User: The target is a YolD-like family protein from Paenibacillaceae.

Target sequence: MKMMNVAKRPERDESDLEELGDKLGEAKHERSEMLLTVWGKSEVIRGRIVELDANTRKVHVTQFGGEMVKIPFMDIMRAENSGA

Starting nanobody, numbered sequentially: EVQLVESGGGLVQPGGSLTLSCAASGFTSSIKYMAWYRQAPGKKRELVAFIVGKGFQIYMDSVKGRFTISRDNAKNSVYLQMNSLRAEDTAVYYCAARRYGAGYYSWGQGTLVTVSS

Backbone model:
């Protein structure tokens, strides 16, 4: 049987999810710009957190230029404050 | 500082339901994060579910579909509705909260839930 390299999202442990929830909640409150590393995307998403949508479990992000993207919370692998 | 008081624990049969409550008092106006944790005898305390802000909920896989976390922001309270309870849910349940900008969690004293025939 051939070993297949199936790309799947890394397991999410409790401390990573706690940290992510904490950072995104703080960023929404402060209206801070974030750099988001998202599973399945090659480019970092830069934007401001507009909403944590309880119904869809997605994070709504407004990017530079006004475009909004909606990202599943569980797909956000890393969140960092924008340095500049 | 925030003070947290849990209530609602008790003895329940497998398949049963129970609602836990956690009332927050003190400096509650900027609570960012409220959560339920549990600790079974001889095990590490583990996260069950949390709410960010007004109501964005995240559940650990072990309780998804059976437990519901909710927050009453006017009363500064969080609830854990537990359905379809199993023996492995037996633990002391702790409420936790964290304020915007704080570097630490506030913890309640715990409330015991025992699921047994």
């Amino acid at each position: 049987m051939k070993m297949m390299n199936v790309a799947k999202r890394p397991e999410r442990d409790e401390s990573d999810l706690e940290e992510l929830g904490d950072k995104l909640g703080e960023a929404k409150h402060e209206r801070s710009e974030m750099l988001l590393t998202v599973w399945g995307k090659s480019e970092v998403i830069r934007g401001r957190i507009v909403e944590l949508d309880a119904n869809t479990r997605k994070v709504h992000v407004t990017q530079f230029g006004g475009e909004m993207v909606k990202i599943p919370f569980m797909d956000i692998m890393r969140a960092e404050n924008s340095g500049a | 500082e925030v003070q947290l008081v849990e209530s609602g624990g008790g003895l329940v049969q497998p398949g049963g339901s129970l609602t836990l409550s956690c009332a927050a008092s003190g400096f509650t106006s900027s609570i960012k994060y409220m959560a339920w944790y549990r600790q079974a005898p001889g095990k590490k305390r583990e996260l069950v579910a949390f709410i960010v802000g007004k109501g964005f909920q995240i559940y650990m896989d072990s309780v998804k579909g059976r437990f519901t976390i909710s927050r009453d922001n006017a009363k500064n309270s969080v609830y854990l509705q537990m359905n379809s309870l199993r023996a492995e849910d037996t633990a002391v349940y702790y409420c936790a909260a964290r304020r915007y900008g704080a570097g630490y969690y506030s913890w309640g004293q715990g409330t015991l839930v025992t699921v047994s025939s």

Advisor: Every structure and binding outcome here comes from a computed prediction of the interface, not a measurement.

User: What does R to K at position 98 do?

Advisor: It is predicted to boost binding. This CDR3 residue keeps its salt bridge to D22 on a target helix, and lysine also packs against that aspartate, suggesting a closer fit. The mutant becomes the incumbent, the design to beat.

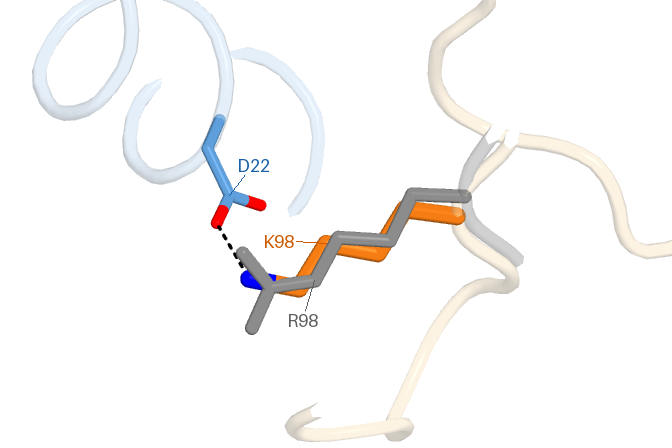
R to K at position 98 beside target D22, with the old side chain gray, the new one orange and target residues blue. These views use one predicted model apiece and draw its polar contacts as dashes; the text counts only contacts that most of the models share.

User: And F to L at position 50?

Advisor: The modelled interaction gets much weaker. In CDR2, F50 covers the target's helical L17, E18 and G21. The mutant has no reliable placement, but leucine may be too small to replace that broad ring.

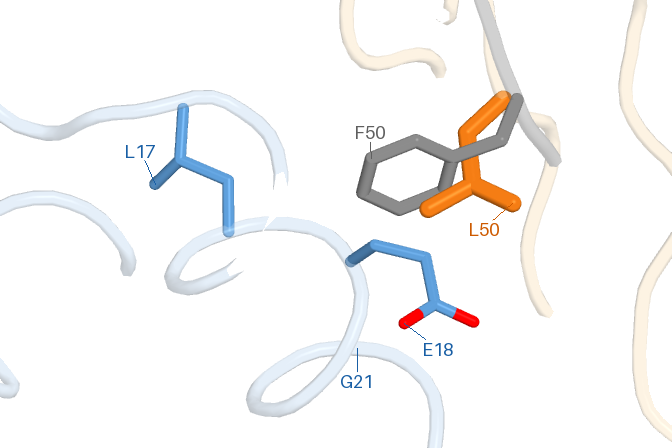
F to L at position 50, overlaid on the incumbent's pose, with target L17, E18 and G21.

User: What about V to I at position 52?

Advisor: The change is predicted to be neutral. Isoleucine keeps this CDR2 position's contacts with target G21 and L52 and also reaches F73. The extra methyl group seems to fit without helping, so valine stays.

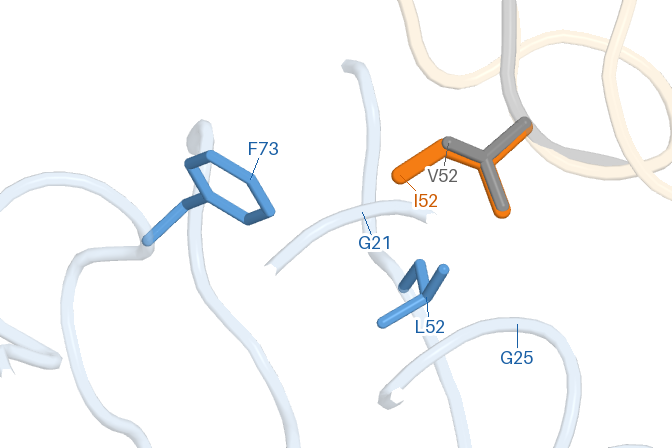
V to I at position 52, with target G21, G25, L52 and F73.

User: How does Y to N at position 100 fare?

Advisor: It is predicted to be strongly deleterious. The CDR3 tyrosine rests against target H29, a contact that probably benefits from a large ring. How the asparagine mutant would sit is uncertain.

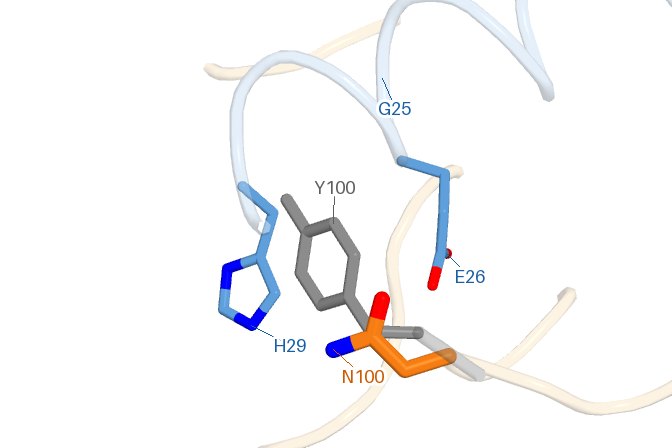
Y to N at position 100, overlaid on the incumbent's pose, with target G25, E26 and H29.

User: And Q to W at position 57?

Advisor: This is predicted to diminish binding sharply. The CDR2 glutamine hydrogen-bonds to the target's R57, and with tryptophan only a backbone bond survives. Binder Y33 and V52 gain contacts, but K32 and K98 lose packing against the helix, so the bulky ring may shift the interface.

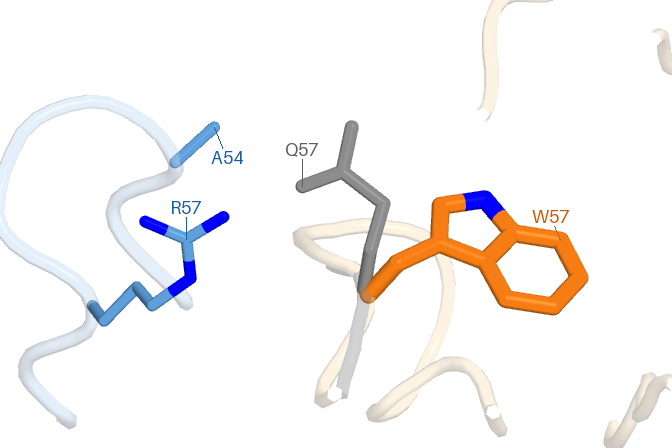
Q to W at position 57, with target A54 and R57.

User: What happens with G to V at position 55?

Advisor: The modelled interaction becomes far weaker. This CDR2 glycine only grazes A54 in a target loop, and the mutant cannot be placed with confidence. Branched valine may suit the backbone shape poorly.

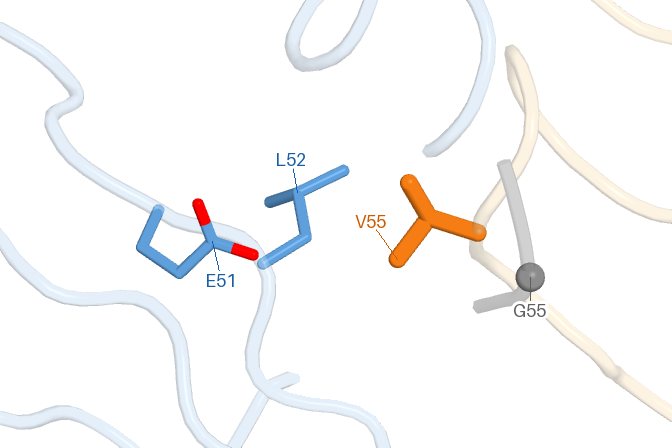
G to V at position 55, overlaid on the incumbent's pose, with target E51 and L52.

User: And G to D at position 55?

Advisor: That is predicted to be beneficial, and the incumbent takes it on. Aspartate settles against target A54, which glycine hardly reaches. It also tolerates glycine-like turn shapes better than valine does, which could explain the contrast.

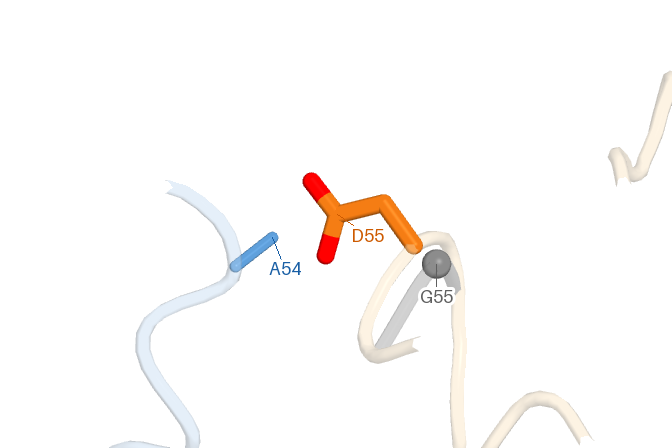
G to D at position 55, with target A54.

User: What about D to P at position 55?

Advisor: Proline is predicted to diminish binding greatly. Contact with target A54 fades, and binder Q57 loses a hydrogen bond to target R57. Proline's rigid backbone plausibly distorts the loop.

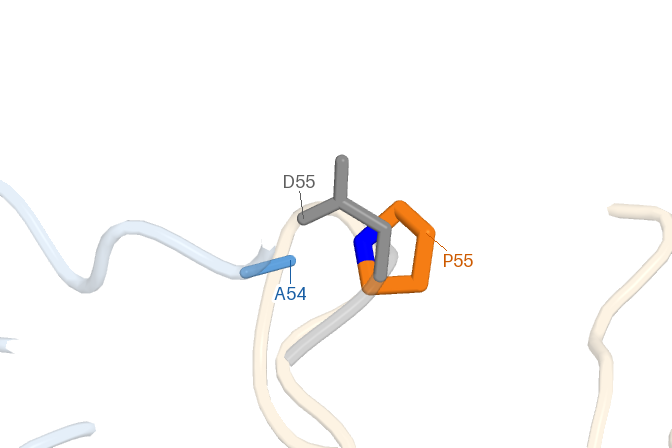
D to P at position 55, with target A54.

User: What does K to R at position 32 do?

Advisor: The modelled interaction gets weaker. Either residue at this CDR1 position forms salt bridges with target D22 and E26 and lies against G25 and E26, so the contacts leave the difference unexplained.

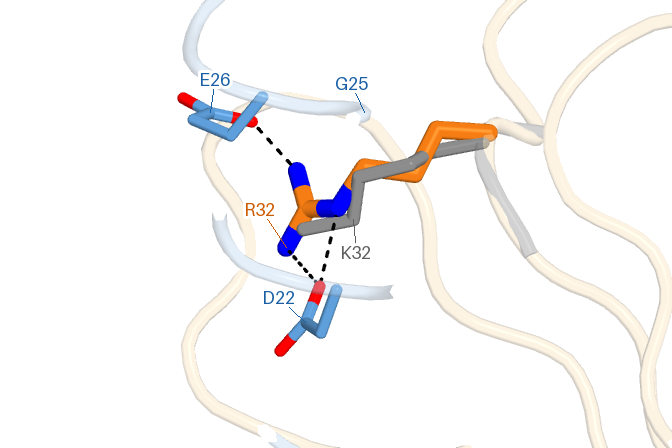
K to R at position 32, with target D22, G25 and E26.

User: And Q to E at position 57?

Advisor: Predicted binding is essentially unchanged, and glutamine stays. Despite its opposite charge, glutamate only brushes the target's R57, and the hydrogen bonds disappear. Those bonds apparently contribute little overall.

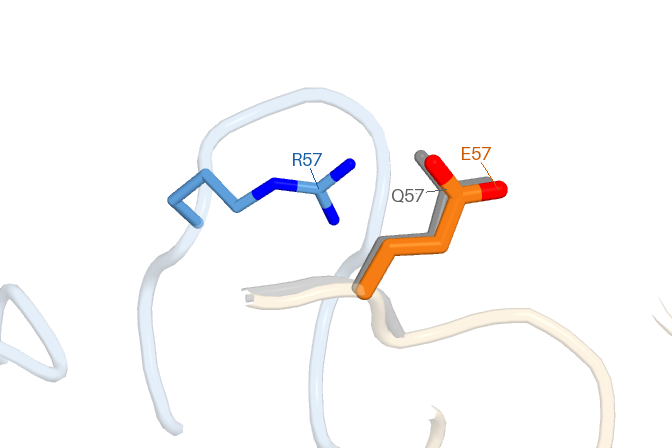
Q to E at position 57, with target R57.

User: How about Y to H at position 100?

Advisor: Histidine is predicted to be highly deleterious. It still meets target H29 and adds a hydrogen bond to E26, but binder K32 loses contact with target G25, and binder Y37 loses its bond to target E18. The smaller, more polar ring may seat CDR3 less well.

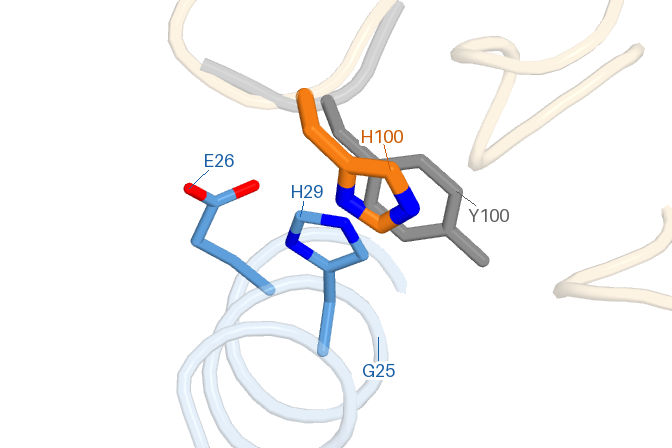
Y to H at position 100, with target G25, E26 and H29.

User: What follows from I to L at position 58?

Advisor: It is predicted to diminish binding. This CDR2 residue still touches target F73 and now reaches L17, while binder Y37 gains packing on target E18. However, binder Y33 loses packing there, and binder Q57 and Y105 lose hydrogen bonds. Moving the side chain's branch seems to cost more than it adds.

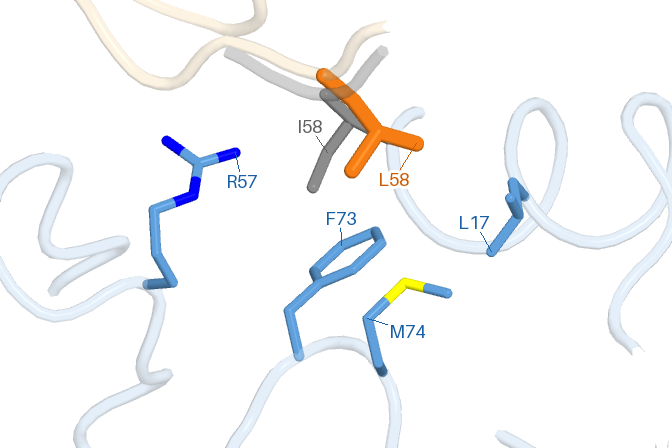
I to L at position 58, with target L17, R57, F73 and M74.

User: And F to M at position 56?

Advisor: The modelled interaction weakens greatly. This CDR2 ring sits among target L52, D53, R57 and F73. Methionine keeps those neighbours and adds target K58, yet binder Y33, F50 and D55 lose contacts as K32 and Y37 gain others. A flexible chain probably fills the site less well than a flat ring.

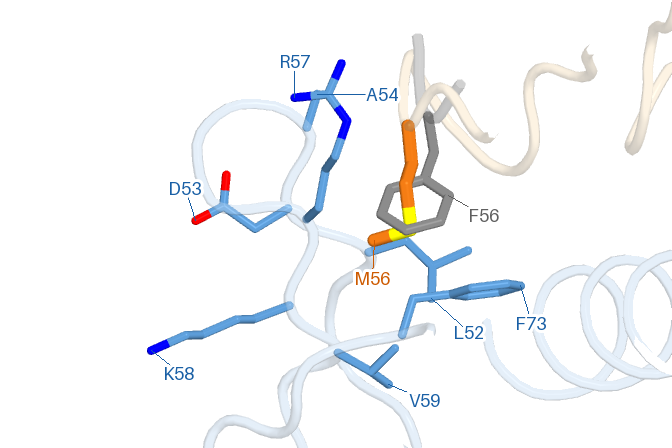
F to M at position 56, with target L52, D53, A54, R57, K58, V59 and F73.

User: What about Q to F at position 57?

Advisor: The change is predicted to be deleterious. As with tryptophan, only the backbone hydrogen bond to target R57 remains. Binder F50 also loses target G21, and binder D55 loses target A54, again suggesting that an aromatic ring here disturbs other contacts.

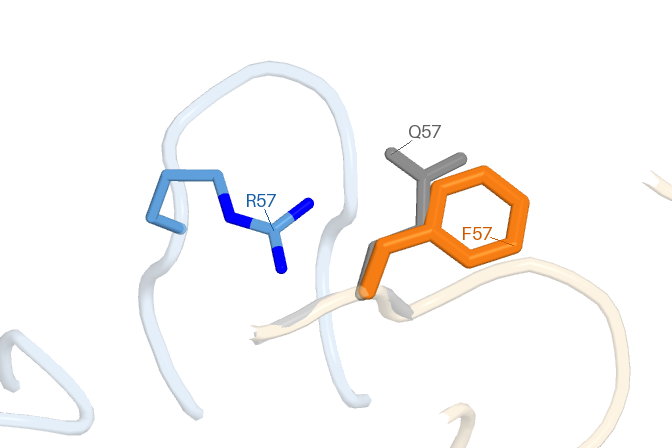
Q to F at position 57, with target R57.

User: How does Y to N at position 100 fare in the present incumbent?

Advisor: The modelled interaction is again much weaker. Asparagine touches target H29 and even hydrogen-bonds to it, but binder K32 no longer packs against target G25 and E26. As with histidine, a new polar bond does not seem to replace tyrosine's bulk.

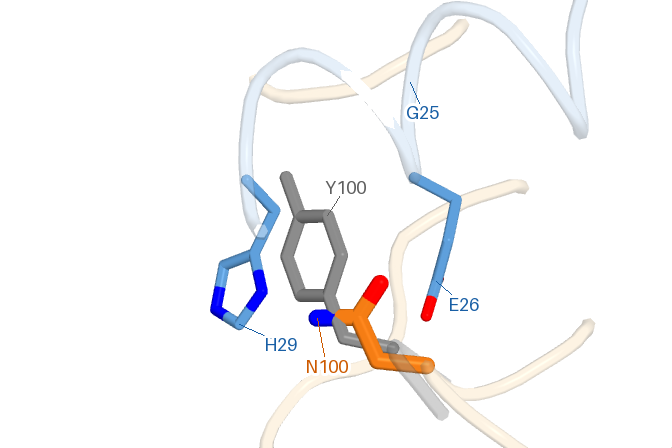
Y to N at position 100, with target G25, E26 and H29.

User: And Q to A at position 57?

Advisor: Alanine is predicted to be neutral, so the incumbent stands. The backbone bond to target R57 persists while the side-chain bond goes. Since that loss is tolerated, bulk is the likelier problem with tryptophan and phenylalanine.

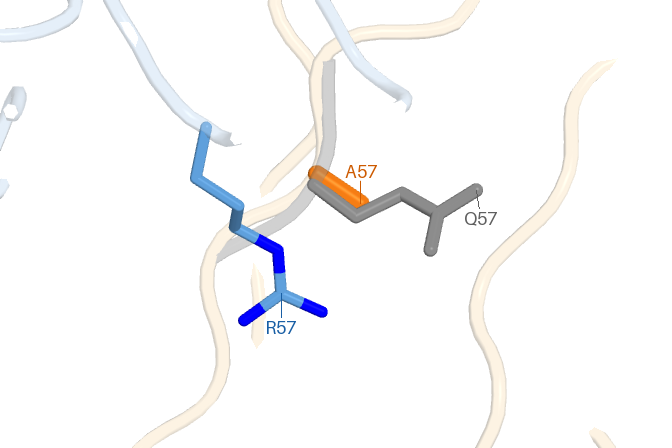
Q to A at position 57, with target R57.

User: What does Y to L at position 33 do?

Advisor: The modelled interaction gets stronger, making this mutant the incumbent. The CDR1 tyrosine leans on target E18, whereas leucine rests on D22. Binder Y37 loses its hydrogen bond to E18, but binder K98 gains a salt bridge there, perhaps because the smaller side chain makes room.

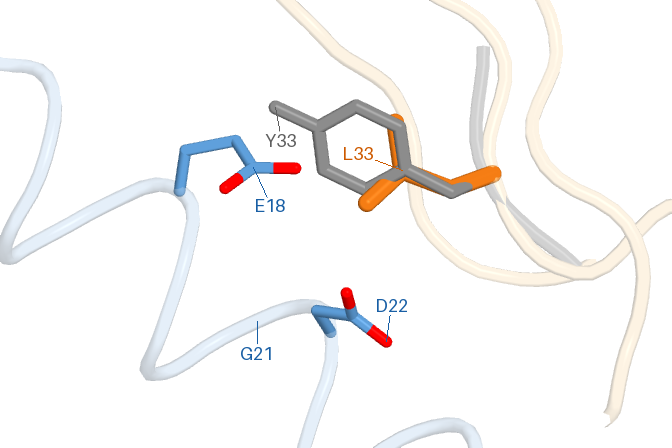
Y to L at position 33, with target E18, G21 and D22.

User: Which design is best overall, and what does this target want?

Advisor: The best combines Y to L at position 33, G to D at position 55 and R to K at position 98. Its modelled interaction is far stronger than the starting nanobody's, and its interface is predicted with confidence.

Final sequence: EVQLVESGGGLVQPGGSLTLSCAASGFTSSIKLMAWYRQAPGKKRELVAFIVGKDFQIYMDSVKGRFTISRDNAKNSVYLQMNSLRAEDTAVYYCAAKRYGAGYYSWGQGTLVTVSS

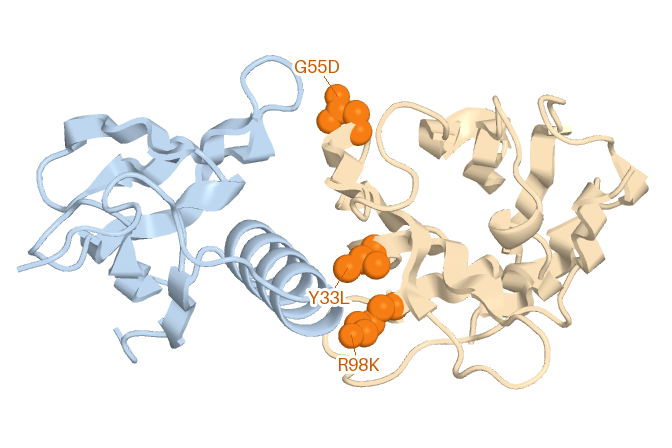
The final complex, with the target pale blue, the binder pale orange and side chains that differ from the start as orange spheres.

The predictions favor lysine over arginine at binder positions 32 and 98, facing the target's acidic E18, D22 and E26, with leucine alongside at 33. They also favor large aromatic rings on the binder: F50 against the helix at L17, F56 in the patch around L52 and F73, and Y100 against H29. Isoleucine is preferred to leucine at 58, either valine or isoleucine serves at 52, and aspartate suits 55 despite lying near the target's acidic E51.

The changes to avoid, by these predictions, are smaller replacements for the rings at 50, 56 and 100, valine or proline at 55, and aromatic bulk at 57, where glutamine, glutamate and alanine do about equally well.